Engineer: What is the target, and where does the binder sit?

Analyst: It is a YlxR family protein from an Oscillospiraceae bacterium. A nanobody is modelled against a site where a helix lies beside a strand and its adjoining loops. The structures are computed, and every effect on binding is a judgement drawn from a prediction model's assessment of the interface, not a measurement.

Engineer: The target sequence is: MKPQRMCVVCREMKEKDQLVRVVKTKESVAIDPTLRASGRGAYVCKSAECIKNAQKRGALERSFSMKISPEIYSALEAMVSDAE

The starting nanobody is: QVQLQESGGGLVQAGGSLRLSCAASGGTSSILWIAWFRQAPGKAREFAAGILWVGDITDYEDSVKGRFTISRDNAKNTMYLQMNSLKPEDTAVYYCAASTMYDLRIRRRTDFYDYWGKGTQVTVSS

Backbone model:
């Protein structure tokens, strides 16, 4: 079985290929879909609904206890829109 | 393993235009951010322009804004740099570079990038 992670928005457990990782490092916040970076990760479904709700509800802001640039949310939306 | 191949460099008069291409192959689905760097003689390799691989977010170094346009063609796995109003100061080896991550604070640093092409020479004569 492939490992699962919980989406911080919908709180459903999903396989990693259904999720995108956002990571807080010492230097910044990054989108890290290949799981390369060290740091605290939060996972969001590869779905426009979950990404929009993440921004609306401040899910990444709560996960990381910091402000999150709107550009991060825009990049997440772009990844999902092209894949669809 | 991602491979990057630049083309389109050459000699051009000041005020002229060139279009560079960067063809990506191998595991291109792992690319998230892709960029052009340039290295003038005797200088460090410096960021010129970057673009989200599957989106429209772009970043331009100030000295090229309004003159250079970065773009991509998803069907061909190719990134382009349209360079207009070229100046002798634009003379450099231009490198294609790609990262598996997106990070708005460090995307201009060379150590952010996982893959590099071999470079293509652009020479702008006065």
């Amino acid at each position: 079985m492939k490992p699962q992670r919980m989406c911080v928005v919908c709180r459903e457990m999903k396989e990693k290929d259904q999720l995108v990782r956002v990571v807080k490092t010492k230097e910044s916040v990054a989108i890290d879909p290949t799981l390369r970076a060290s740091g605290r990760g939060a996972y969001v479904c590869k779905s426009a609904e979950c990404i929009k709700n993440a921004q609306k509800r401040g899910a990444l802001e709560r996960s990381f206890s910091m402000k999150i640039s709107p550009e991060i949310y825009s990049a997440l939306e772009a990844m999902v829109s092209d894949a669809e | 393993q991602v491979q990057l191949q630049e083309s389109g460099g050459g000699l051009v008069q000041a005020g002229g235009s060139l279009r560079l291409s960067c063809a990506a192959s191998g595991g291109t689905s792992s690319i998230l951010w892709i960029a052009w760097f340039r290295q003038a003689p005797g200088k460090a390799r410096e960021f010129a322009a970057g673009i989200l691989w599957v989106g429209d977010i772009t970043d331009y170094e100030d000295s090229v804004k309004g003159r250079f346009t970065i773009s991509r063609d998803n069907a061909k796995n190719t990134m382009y740099l349209q360079m207009n109003s070229l100046k002798p100061e634009d003379t450099a080896v231009y490198y294609c570079a790609a990262s598996t991550m997106y990070d708005l604070r460090i995307r201009r640093r060379t150590d952010f990038y996982d893959y590099w092409g071999k470079g293509t020479q652009v020479t702008v004569s006065s």

How do they meet?

Analyst: Numbering runs sequentially along each chain, not by an antibody scheme. The binder's CDR1 rests against target Ile31, Pro33 and Met79, CDR2 lies along the helix, and CDR3 spans helix, strand and loops. This is the working design, against which each step is compared until another replaces it.

Engineer: What does the swap Ile57Val in the binder do?

Analyst: It is predicted to be deleterious. Ile57, in CDR2, lies against Glu71, Ser74 and Ala75 on the target helix. Valine, one carbon shorter, only grazes Glu71, so reach seems to matter here.

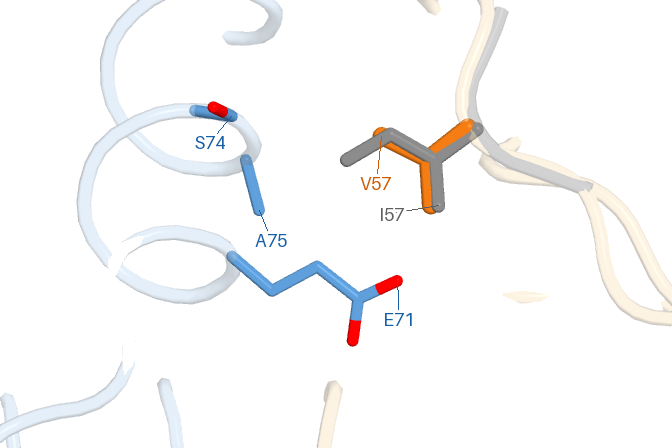
Ile57Val near target Glu71, Ser74 and Ala75, with the old side chain gray, the new one orange and target residues blue. These views use one predicted model apiece and draw its polar contacts as dashes; a bond that most other predictions lack is treated as absent in the text.

Engineer: And Met101Arg/Arg105Ser?

Analyst: The pair underperforms in silico. In CDR3, Met101 rests on target Asp32 and Ala37, and Arg105 on Ser28. The new arginine merely brushes Ile31 and Asp32, and the serine skims Glu27 and Ser28. Both positions lose packing, so neither swap can be blamed alone.

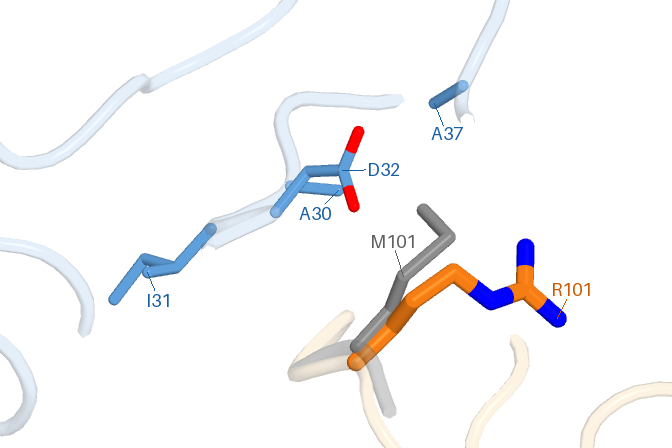
Met101Arg beside target Ala30, Ile31, Asp32 and Ala37.

Engineer: What about Asp103Pro?

Analyst: The predicted effect is strongly negative. Asp103, in CDR3, hydrogen-bonds to target Ser28 and sits against Ala30. With proline, the model cannot place the binder reliably. Proline's side chain cannot make that bond, and its ring may distort the loop beside the target strand.

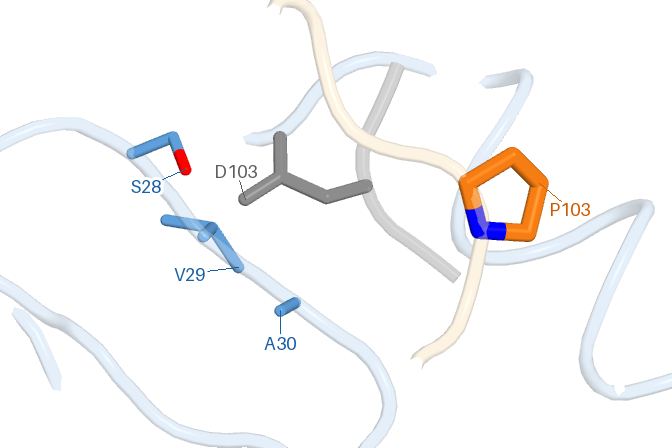
Asp103Pro laid onto the earlier pose, with target Ser28, Val29 and Ala30.

Engineer: How does Ser30Gly/Tyr102Asn fare?

Analyst: It is far less likely to bind, by the model. Ser30, in CDR1, hardly reaches target Thr34. Tyr102, in CDR3, pairs its backbone with target Ile31, hydrogen-bonds to Glu71, and nestles among Ile31, Glu71, Ile72 and Ala75. The variant has no dependable placement. Losing the ring is the likelier cause, though this step does not isolate it.

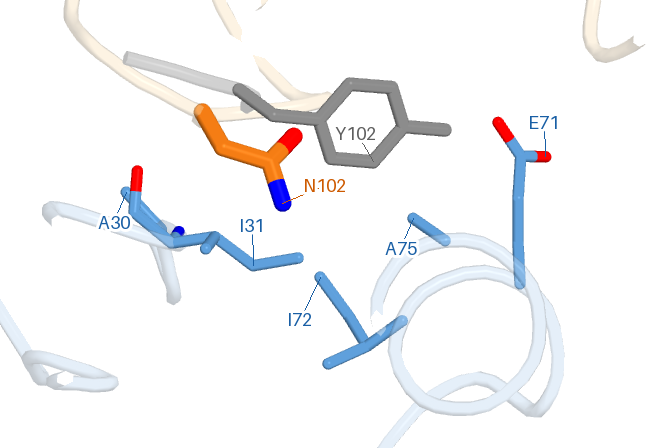
Tyr102Asn laid onto the earlier pose, with target Ala30, Ile31, Glu71, Ile72 and Ala75.

Engineer: What happens with Tyr102Asp alone?

Analyst: It is predicted to be severely deleterious, and the binding geometry becomes uncertain. Aspartate would put a short, charged group into a largely nonpolar hollow, next to the target's similarly charged Glu71.

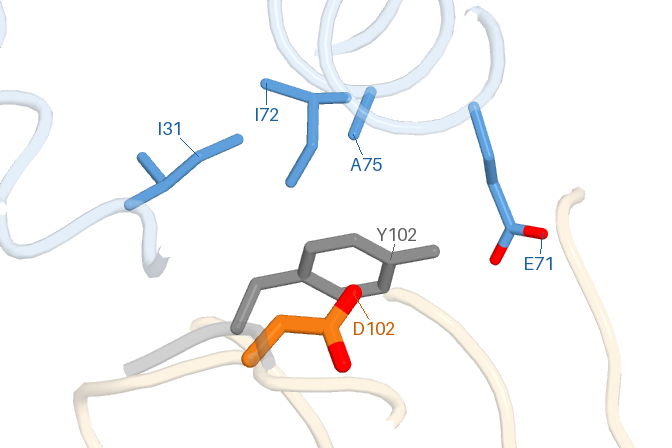
Tyr102Asp laid onto the earlier pose, with target Ile31, Glu71, Ile72 and Ala75.

Engineer: And Arg109Tyr?

Analyst: The predicted effect is negative. Arg109, in CDR3, forms a salt bridge with Glu27 on a target loop. Tyrosine lacks the charge and keeps no lasting contact, which suggests the bridge contributes.

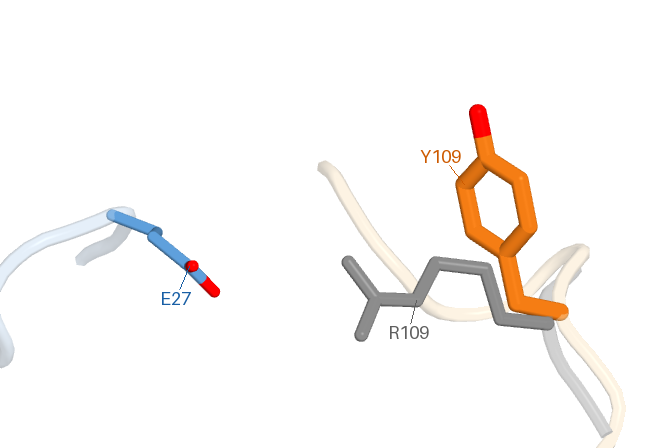
Arg109Tyr with target Glu27.

Engineer: What about Tyr102Ile/Arg109Lys?

Analyst: It underperforms badly in silico, and the model finds no trustworthy arrangement. Lysine retains the charge that suits target Glu27, while isoleucine is nonpolar but lacks tyrosine's broad, flat ring. Shape at 102 may be the problem, but the two effects cannot be separated.

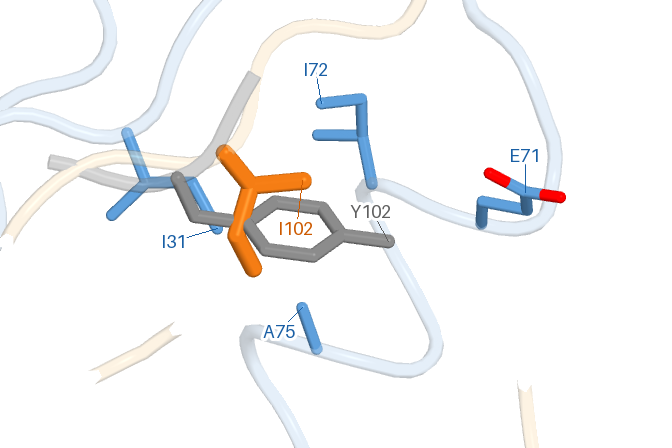
Tyr102Ile with target Ile31, Glu71, Ile72 and Ala75.

Engineer: And Tyr102Lys?

Analyst: It is much less likely to bind, by the model, and the complex is again unresolved. Lysine could in principle pair with target Glu71. Since both charges fare poorly here, the missing ring is a better explanation than repulsion alone.

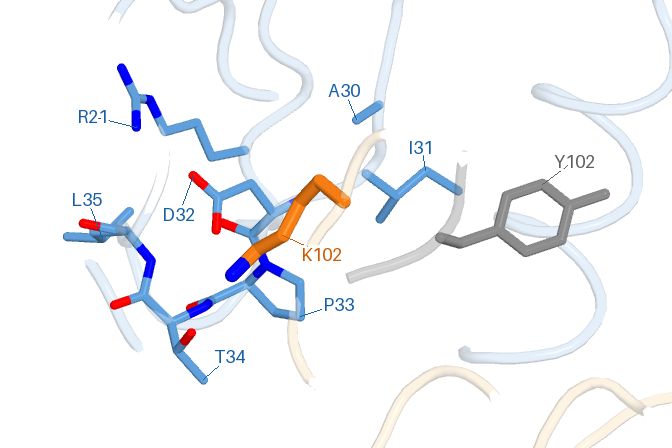
Tyr102Lys laid onto the earlier pose, with target Arg21 and the stretch from Ala30 to Leu35.

Engineer: How about Met101Ala/Asp103Ser?

Analyst: That is predicted to be deleterious. Serine preserves aspartate's hydrogen bond to target Ser28 and its contact with Ala30. Alanine gives up methionine's hold on Asp32 and Ala37, only grazing Ile31 and Arg36, and binder Leu104 slips off target Ile72. The contacts point toward position 101, without proving it.

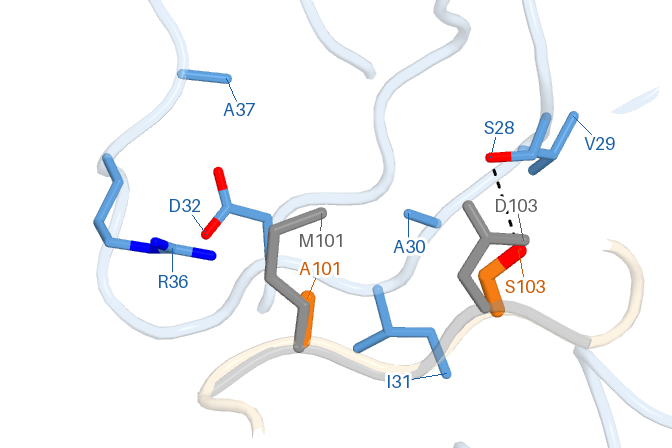
Met101Ala/Asp103Ser with target Ser28 to Asp32, Arg36 and Ala37.

Engineer: What does Val54Ile/Tyr102Val do?

Analyst: The predicted effect is sharply negative, with no reliable docking. Val54, in CDR2, originally leans on target Asp82, and isoleucine adds just one carbon. Valine at 102 removes much of the bulk between strand and helix. That fits the other losses of the ring, although Val54Ile may contribute.

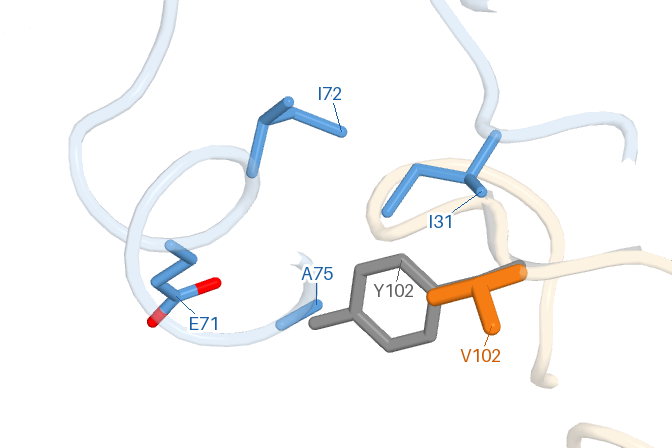
Tyr102Val with target Ile31, Glu71, Ile72 and Ala75.

Engineer: And Ile57Met/Asp103Tyr?

Analyst: The pair underperforms in silico. Methionine keeps target Ser74 and Ala75 but loses Glu71. Tyrosine keeps Ala30 but drops the hydrogen bond to Ser28. Binder Leu104 gains backbone hydrogen bonds with target Ser28 and Val29 and settles against Val29, apparently without making up the difference.

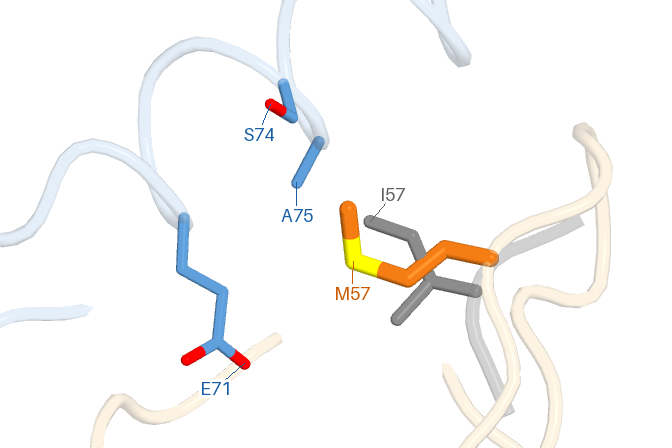
Ile57Met with target Glu71, Ser74 and Ala75.

Engineer: What about Leu104Trp?

Analyst: It is less likely to bind, by the model. Leu104, in CDR3, rests on target Glu71 and Ile72. Tryptophan keeps both and adds Ser69, but binder Ile57 loses target Glu71. The large ring may nudge the nanobody out of position.

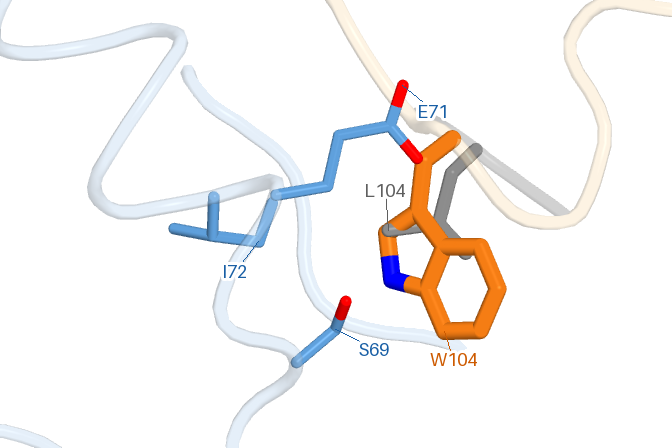
Leu104Trp with target Ser69, Glu71 and Ile72.

Engineer: How does Thr100Leu/Tyr102Phe fare?

Analyst: It is predicted to be beneficial, and becomes the working design. Thr100, in CDR3, only skims target Ile31, Pro33, Thr34 and Arg36, whereas leucine seats against Thr34. Phenylalanine keeps tyrosine's packing and backbone bond to Ile31, losing the hydrogen bond to Glu71, so the hydroxyl appears dispensable. Binder Leu104 gains a backbone pairing with target Val29 and contact with Ser69, and binder Arg105 gains a backbone hydrogen bond to target Ser28. Neither swap can claim the credit alone.

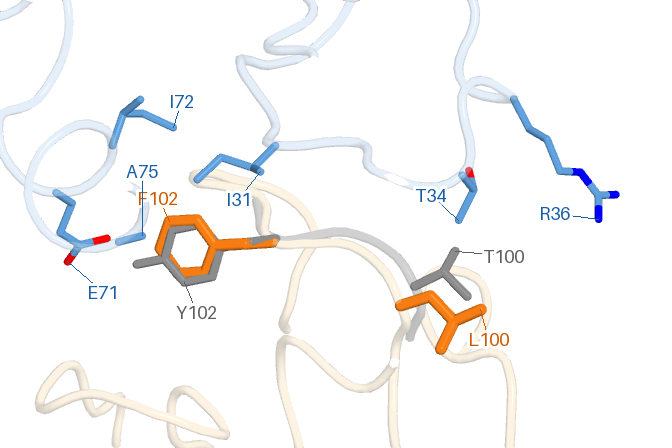
Thr100Leu/Tyr102Phe with target Ile31, Thr34, Arg36, Glu71, Ile72 and Ala75.

Engineer: And Leu104Pro on that background?

Analyst: It outperforms the working design in silico and replaces it. Leucine here touches target Ser69 and Ile72, while proline sits against Glu71 and Ile72. The backbone bonds from binder 104 to Val29 and from binder 105 to Ser28 disappear, and binder Val54 gains target Met79. The contacts alone do not explain the gain, but a compact ring may stiffen the loop in a suitable shape.

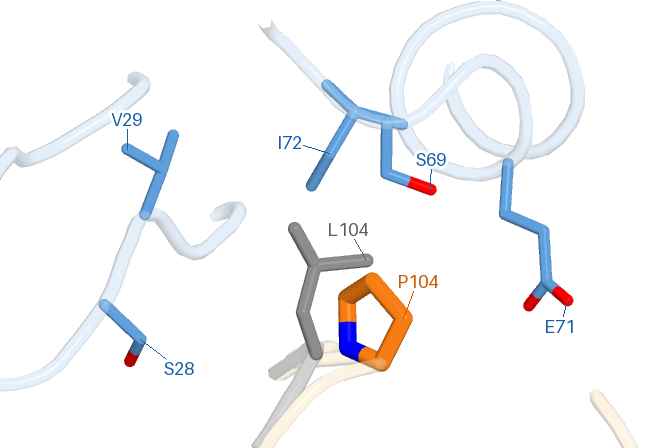
Leu104Pro with target Ser28, Val29, Ser69, Glu71 and Ile72.

Engineer: What about Leu100Tyr?

Analyst: The predicted effect is negative. Tyrosine keeps leucine's contact with target Thr34 and adds Arg36, but binder Ile57 loses target Glu71. Extra bulk on the loop side may disturb the fit along the helix.

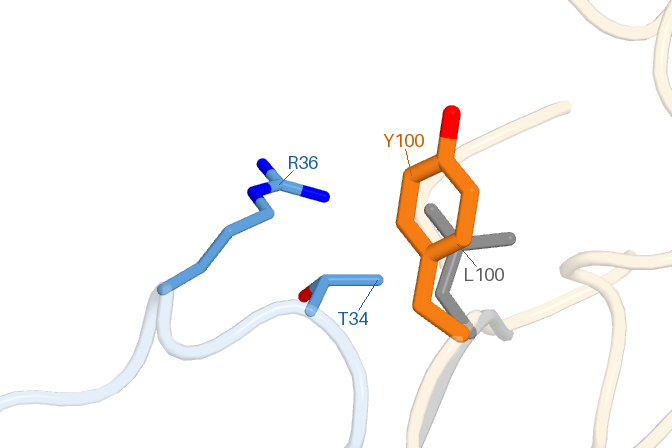
Leu100Tyr with target Thr34 and Arg36.

Engineer: And Pro104Tyr?

Analyst: It is predicted to be deleterious. Tyrosine trades proline's contacts with target Glu71 and Ile72 for Ser69. Binder Val54 loses target Met79, and binder Arg105 loses a hydrogen bond to the backbone of target Glu27. As with tryptophan, a large aromatic seems a poor fit here.

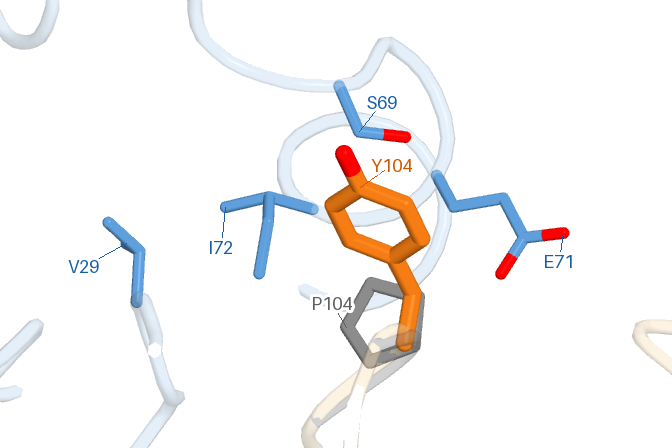
Pro104Tyr with target Val29, Ser69, Glu71 and Ile72.

Engineer: Which design is best overall?

Analyst: The one carrying Thr100Leu/Tyr102Phe/Leu104Pro. It far outperforms the start in silico, with a confidently modelled interface. Its sequence is: QVQLQESGGGLVQAGGSLRLSCAASGGTSSILWIAWFRQAPGKAREFAAGILWVGDITDYEDSVKGRFTISRDNAKNTMYLQMNSLKPEDTAVYYCAASLMFDPRIRRRTDFYDYWGKGTQVTVSS

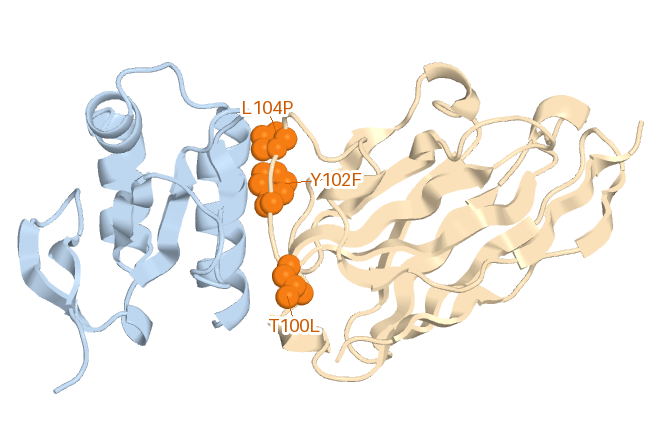
The whole final complex, with the target pale blue, the binder pale orange and the side chains that differ from the start as orange spheres.

Engineer: So what does this target want from a binder?

Analyst: Above all, the predictions favor an aromatic ring at binder 102, among target Ile31, Glu71, Ile72 and Ala75, with its backbone paired to Ile31. Around it they favor leucine at 100 against Thr34, methionine at 101 against Asp32 and Ala37, a small hydrogen-bonding side chain at 103 for Ser28, and compact proline at 104 against the helix.

The binder's Leu32, Leu52, Val54 and Ile57 provide nonpolar cover, with isoleucine preferred to valine at 57. Its Arg107 and Arg109 meet target Glu71 and Glu27 with opposite charge, while Arg105 lies along the Glu27 loop.

The predictions disfavor the nonaromatic replacements tried at 102, proline at 103, large aromatics at 100 or 104, and trading away the charge at 109.